# Tuning a minibinder against a pyruvate dehydrogenase component

Our target is the dihydrolipoyllysine-residue acetyltransferase component of the pyruvate dehydrogenase complex from Eubacteriales, possibly just one domain of it. The site spans strands and loops, mixing charged side chains with nonpolar ones.

Here is the target: MAKVEINMPRFGAQMKEGKILNWMVSVGDHVEEDDGLLEVKAEKMDAEVESLYTGTVIEIIAKEGEVYPVGAVLGYMDAEDED

And here is our starting binder, 81 residues long: DEKYEIGGFEIYFTEEGESASFVLRKKVENVSESIIEEILKLFKRIKVFIDDGYLEVFVQYRKSEEEEMLELVEKIKKILQ

A model of the two together, with the target as the first chain:
């Protein structure tokens, strides 16, 4: 298990920030790689942020309705070591 | 951020703290739904958007997947050529 960041991705060539629309998971939830974690609104589209790891959500930092820049830490997971 | 242009494609690589992403962008006039579906089947986290005459393909990935993403970019370019 390794603590990893959930980061705001760059969904579009001109995207600088996104608004948190909805978290699809809660602290303590187990997720598989590619599971949806949250929905984000960017300037021209909405998109789902999907988990890059299988593991457990341990912290949710970003709040629904708030805006965060690309690369911001939105939360943390304990990731299983599956390389 | 790195912008890369070749063959009518713009490719942006972005580091996002511990993750990374690419955005591949191409001006398109006639992209069929079957071509979009072919792209979407290449990898689970692919998202495709069409805006103002451009097709944009987005993938967020682990930094350990970087070489796989370079291969994915080449596959997408071949489909769109």
């Amino acid at each position: 298990m390794a603590k990893v960041e959930i980061n705001m991705p760059r969904f579009g060539a001109q995207m600088k920030e996104g608004k948190i629309l909805n978290w699809m998971v809660s602290v303590g939830d187990h997720v598989e790689e590619d599971d949806g974690l949250l929905e984000v609104k960017a300037e021209k589209m909405d998109a789902e942020v999907e988990s890059l790891y299988t593991g457990t959500v341990i912290e949710i930092i970003a709040k629904e309705g708030e805006v965060y820049p690309v690369g911001a830490v939105l939360g943390y997971m304990d990731a299983e070591d599956e390389d | 951020d790195e912008k890369y242009e070749i063959g009518g494609f713009e490719i942006y690589f972005t580091e996002e703290g511990e993750s990374a992403s690419f955005v591949l962008r191409k001006k398109v006039e006639n992209v069929s739904e079957s071509i979009i579906e072919e792209i979407l089947k290449l990898f689970k986290r692919i998202k495709v958007f069409i805006d103002d005459g451009y097709l944009e393909v987005f993938v967020q990935y682990r930094k350990s997947e970087e070489e796989e993403m370079l291969e994915l970019v080449e596959k997408i370019k071949k489909i769109l050529q």

Every structure and binding effect we discuss is predicted by computation rather than measured. In each round, a script mutates the binder, working from the running best, and we compare the result with that design.

## Round 1: valine 23 to tyrosine, phenylalanine 49 to tryptophan, glutamine 60 to tryptophan

Together, these mutations are predicted to be damaging. The larger rings at binder positions 23 and 49 meet the same partners as before. The binder's Trp60 reaches target Phe11, Val49 and Glu50, but gives up glutamine's hydrogen bond to the backbone of target Asn7. Other hydrogen bonds go too, so the added bulk may cost more than it brings.

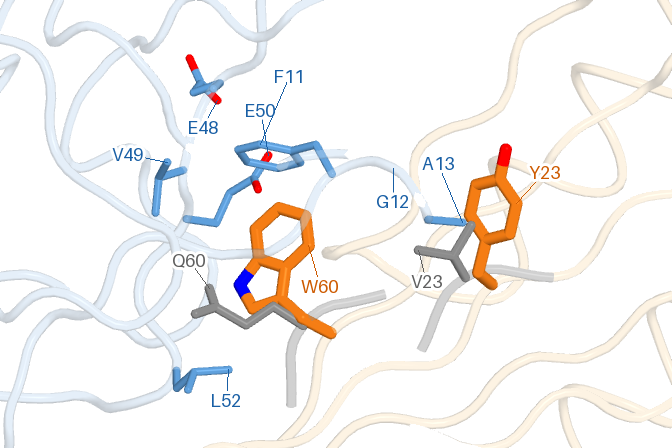
Glutamine 60 to tryptophan and valine 23 to tyrosine, old side chains gray and new orange, with target residues including Phe11, Ala13 and Leu52 in blue. Throughout, dashed lines are the polar contacts of just the one model drawn; the text follows the consensus of the predictions, so the two can differ.

## Round 2: phenylalanine 58 to methionine, arginine 62 to glutamate

This pair is also predicted to be damaging. The binder's Arg62 forms a salt bridge with target Glu33 and a hydrogen bond to the backbone of target Leu52. Glutamate loses both and sets two negative charges side by side. Repulsion is a plausible cause, although Met58 also loses touch with target Pro9 and Arg10.

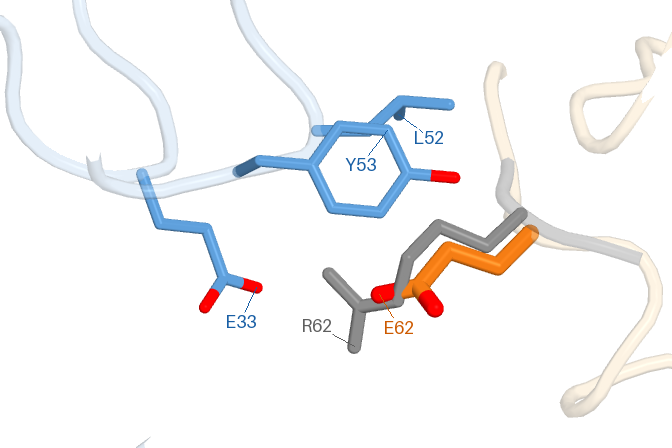
Arginine 62 to glutamate, beside target Glu33, Leu52 and Tyr53.

## Round 3: threonine 14 to glutamate, glutamine 60 to isoleucine

The predicted effect is damaging, so we stay with the starting design. Binder position 14 trades a hydrogen bond with target Arg10 for a salt bridge. Ile60 still rests against target Pro9 and Leu52, but its hydrocarbon side chain cannot hydrogen-bond to target Asn7, which may contribute.

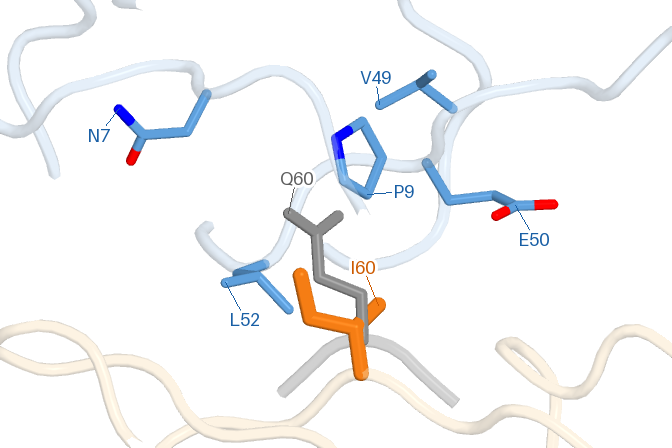
Glutamine 60 to isoleucine, near target Asn7, Pro9 and Leu52.

## Round 4: glutamate 16 to leucine, leucine 70 to lysine

These mutations are predicted to be advantageous, and both enter the running best. On the binder's second strand, Leu16 leans against target Asn7, replacing glutamate's hydrogen bonds with target Asn7 and Arg10. Elsewhere, binder Glu56 gains a hydrogen bond to the backbone of target Ala13. Lys70, on the binder's second helix, makes no lasting target contact, but we cannot separate its effect from leucine's.

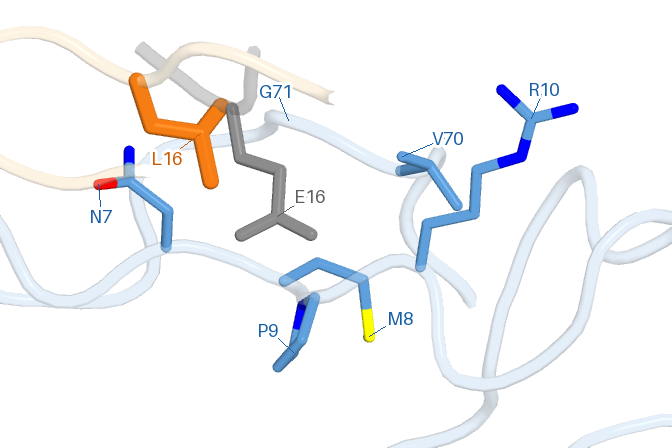
Glutamate 16 to leucine, with target Asn7, Pro9 and Arg10.

## Round 5: serine 19 to methionine, lysine 44 to asparagine

Here the change is predicted to be damaging. The binder's Met19 settles against target Asn7 and Leu52, which serine only grazes, and its loop residue Asn44 hydrogen-bonds to target Asp34. Those apparent gains don't explain the result, though binder Arg62 does lose a salt bridge with target Glu82.

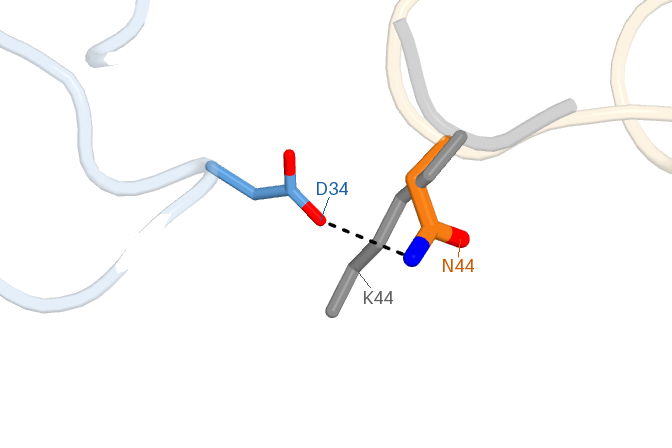
Lysine 44 to asparagine, next to target Asp34.

## Round 6: glutamate 18 to asparagine, phenylalanine 58 to proline, valine 73 to isoleucine

This trio is predicted to be advantageous, and we carry all three forward. Pro58, on the binder's fifth strand, keeps only target Phe11 among phenylalanine's partners, while binder Thr14 regains its hydrogen bond to target Arg10. Position 18 still just brushes target Tyr53, and position 73 stays off the interface. Proline usually suits strands poorly, and the contacts offer no clear explanation.

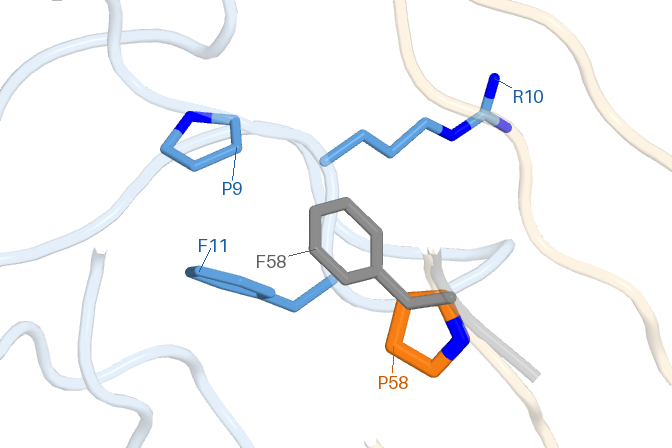
Phenylalanine 58 to proline, facing target Pro9, Arg10 and Phe11.

## Round 7: serine 21 to aspartate, phenylalanine 49 to isoleucine, glutamine 60 to isoleucine

The combination is predicted to be severely damaging. All three positions keep their partners, so their own contacts tell us little. Elsewhere, binder Tyr12 leaves target Arg10 and binder Glu56 loses its bond to target Ala13, suggesting an altered fit along that loop.

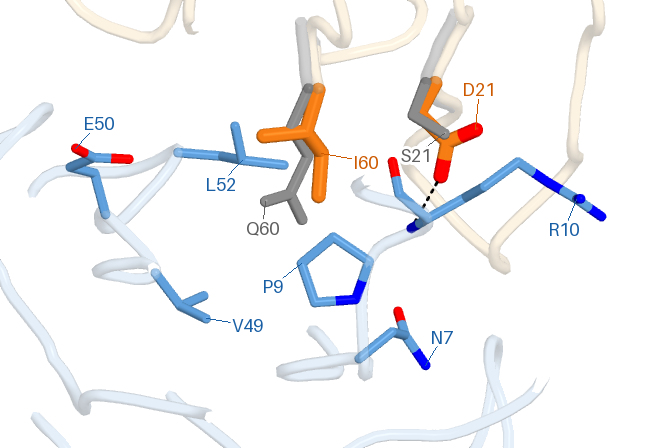
Glutamine 60 to isoleucine and serine 21 to aspartate, with target Pro9, Arg10 and Leu52.

## Round 8: valine 23 to isoleucine, methionine 69 to alanine

This pair is predicted to be tolerated, leaving the running best unchanged. The binder's Ile23 lies against target Arg10 and Gly12 just as valine does, as we might expect of similar branched side chains. Helix position 69 has no regular target partner either way.

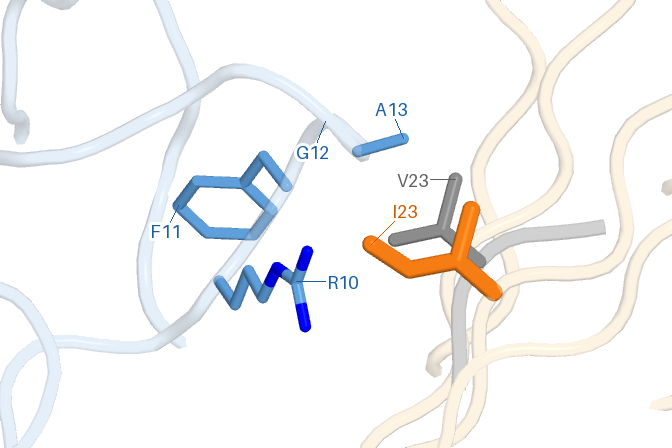
Valine 23 to isoleucine, along target Arg10 through Ala13.

## Round 9: lysine 44 to glutamate, phenylalanine 49 to leucine, glutamate 65 to aspartate

These mutations are predicted to be strongly damaging. Binder position 44 loses contact with target Asp34, perhaps because two acids repel. Leu49 still meets target Met45, and Asp65 no longer sits close to target Glu33. Meanwhile, the binder's Arg45 and Lys47 shed some packing, so their loop may be disturbed.

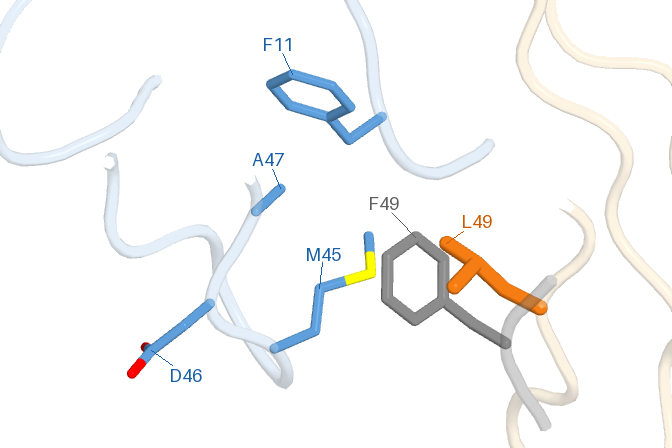
Phenylalanine 49 to leucine, near target Phe11 and Met45.

## Round 10: aspartate 51 to threonine, arginine 62 to lysine

The exchange is predicted to be tolerated, but is not kept. Binder Thr51 touches the target's Lys44 without aspartate's salt bridge. Binder Lys62 preserves the bridge to target Glu33 and the packing against target Leu52 and Tyr53, while losing arginine's other bonds. Recalling round 2, we can infer that positive charge matters more here than arginine itself.

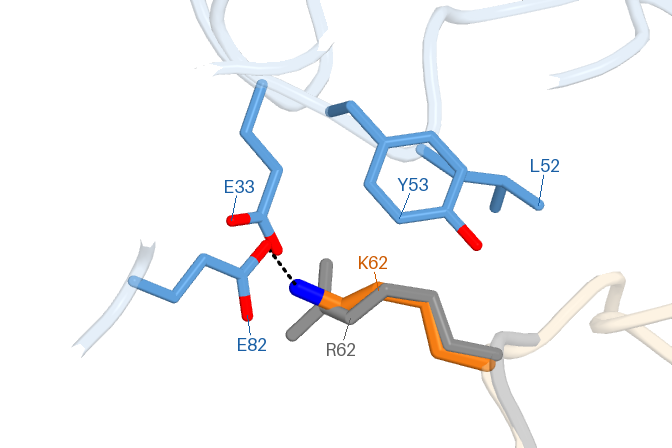
Arginine 62 to lysine, among target Glu33, Leu52, Tyr53 and Glu82.

## Round 11: isoleucine 6 to valine, valine 23 to isoleucine

Again the mutations are predicted to be tolerated, and the running best stands. Binder position 6 makes no consistent target contact, and the extra carbon at position 23 finds nothing beyond target Arg10 and Gly12.

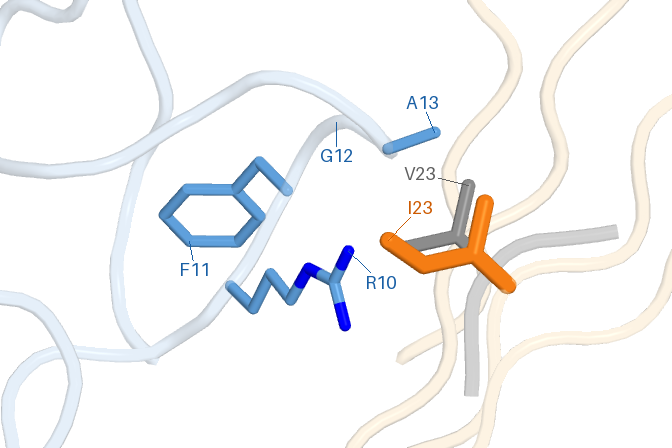
Valine 23 to isoleucine, beside target Arg10 and Gly12.

## Round 12: leucine 16 to aspartate, serine 19 to proline

The predicted effect is severely damaging. Binder Asp16 loses leucine's contact with target Asn7, although Pro19 now touches that residue. Both newcomers are generally poor strand formers, and proline lacks a backbone amide hydrogen, so this part of the binder's sheet may suffer.

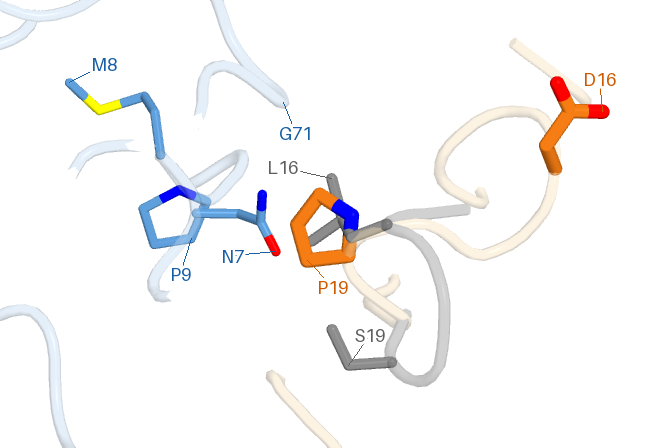
Serine 19 to proline and leucine 16 to aspartate near target Asn7 and Pro9, with the old binder overlaid on the new pose.

## Round 13: phenylalanine 13 to isoleucine, leucine 16 to valine, lysine 44 to isoleucine

This set is predicted to be tolerated, without displacing the running best. On the binder, Val16 touches target Asn7 and Gly71, Ile44 maintains contact with target Asp34, and position 13 loses only a glancing contact. Apparently, binder position 44 can do without a positive charge.

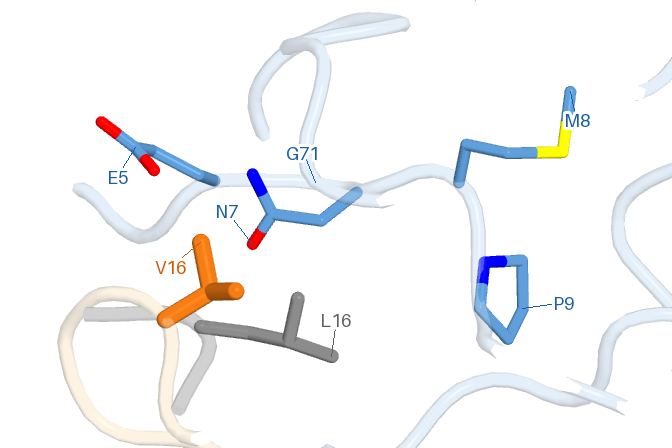
Leucine 16 to valine, with target Asn7 and Gly71.

## Round 14: threonine 14 to histidine, serine 21 to glutamate, serine 64 to tyrosine

Together these are predicted to be highly damaging. Binder Glu21 gains packing and a hydrogen bond to the backbone of target Arg10. However, His14 loses threonine's hydrogen bond to that arginine, and Tyr64 loses serine's to target Glu82. The rings may be unable to reproduce the geometry of those small hydroxyl side chains.

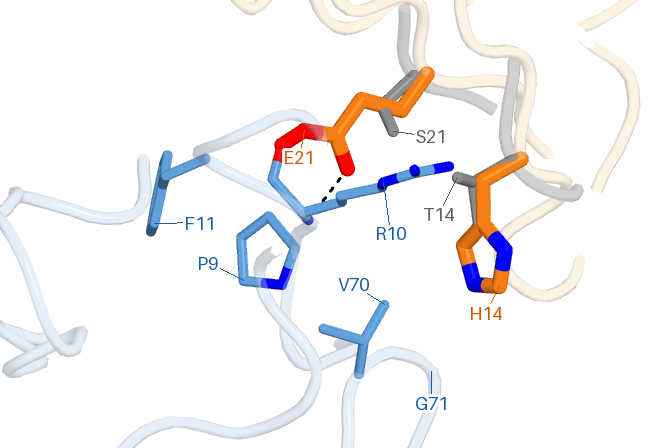
Serine 21 to glutamate and threonine 14 to histidine, around target Pro9, Arg10 and Val70.

## Round 15: aspartate 1 to glutamine, serine 64 to arginine

The pair is predicted to be tolerated, and we don't carry it forward. Binder Gln1 hydrogen-bonds to target Arg10, which aspartate hardly reaches, and Arg64 replaces serine's hydrogen bond with salt bridges to target Asp81 and Glu82. Why no gain? Perhaps bonds involving chain ends, often mobile and wet, are worth little.

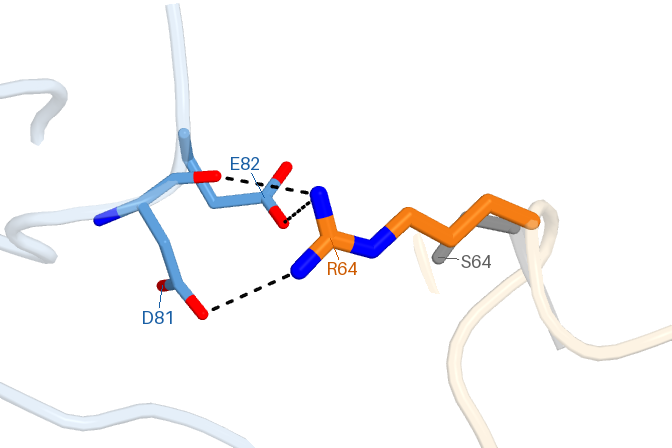
Serine 64 to arginine, beside target Asp81 and Glu82.

## Round 16: phenylalanine 49 to tyrosine, aspartate 51 to arginine, proline 58 to lysine

These mutations are predicted to be severely damaging. Binder Tyr49 stays against target Met45, but Arg51 forfeits the salt bridge to the target's Lys44, and Lys58 now touches target Arg10 as well as Phe11. Added positive charge may suit this region poorly. Binder Arg45 also loses its bridge to target Asp34.

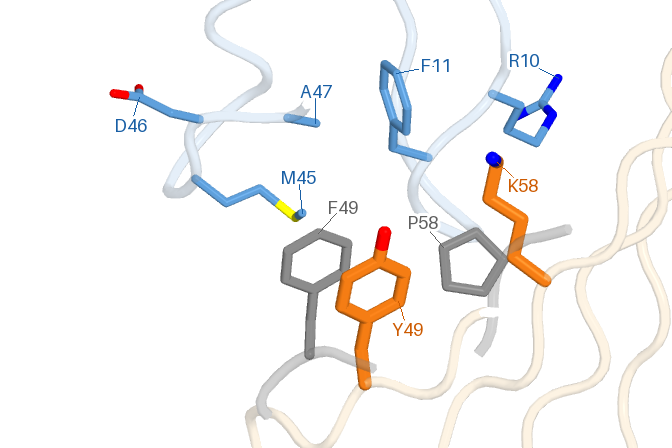
Phenylalanine 49 to tyrosine and proline 58 to lysine, near target Arg10, Phe11 and Met45.

## What this target wants

Our overall best comes from round 6. It carries Leu16, Asn18, Pro58, Lys70 and Ile73, is predicted to improve on the start, and has a confidently modelled interface.

Its sequence is: DEKYEIGGFEIYFTELGNSASFVLRKKVENVSESIIEEILKLFKRIKVFIDDGYLEVPVQYRKSEEEEMKELIEKIKKILQ

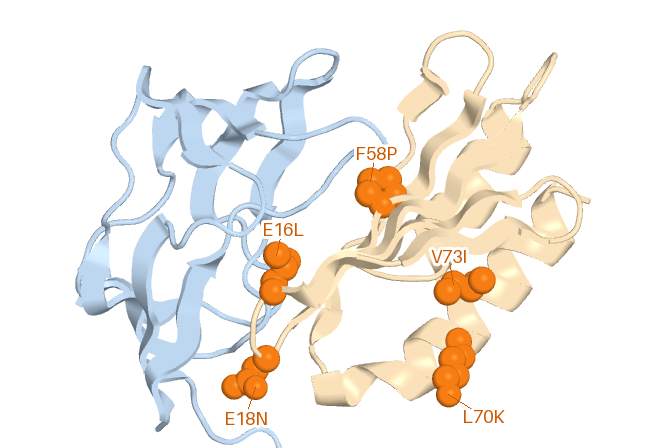
The final complex, with the target pale blue, the binder pale orange and side chains that differ from the start as orange spheres.

The predictions favor positive binder residues facing the target's acids: arginine or lysine at 62 against Glu33, alongside the never-mutated Arg45 against Glu33 and Asp34, and Lys47 against Glu50. Along the target's stretch from Asn7 to Ala13, they favor modest nonpolar side chains on the binder: leucine or valine at 16, valine or isoleucine at 23, and proline at 58.

They also favor keeping binder Thr14 on target Arg10, Phe49 on target Met45, and Gln60 on target Pro9 and Leu52. Every round replacing one of these fares worse, although no mutation is tested alone.

With that same caution, the predictions steer us away from acids at binder positions 16, 21, 44 and 62, methionine or proline at 19, and positive charges at 51 and 58 together. And they give us no reason to prefer a design merely because it adds contacts.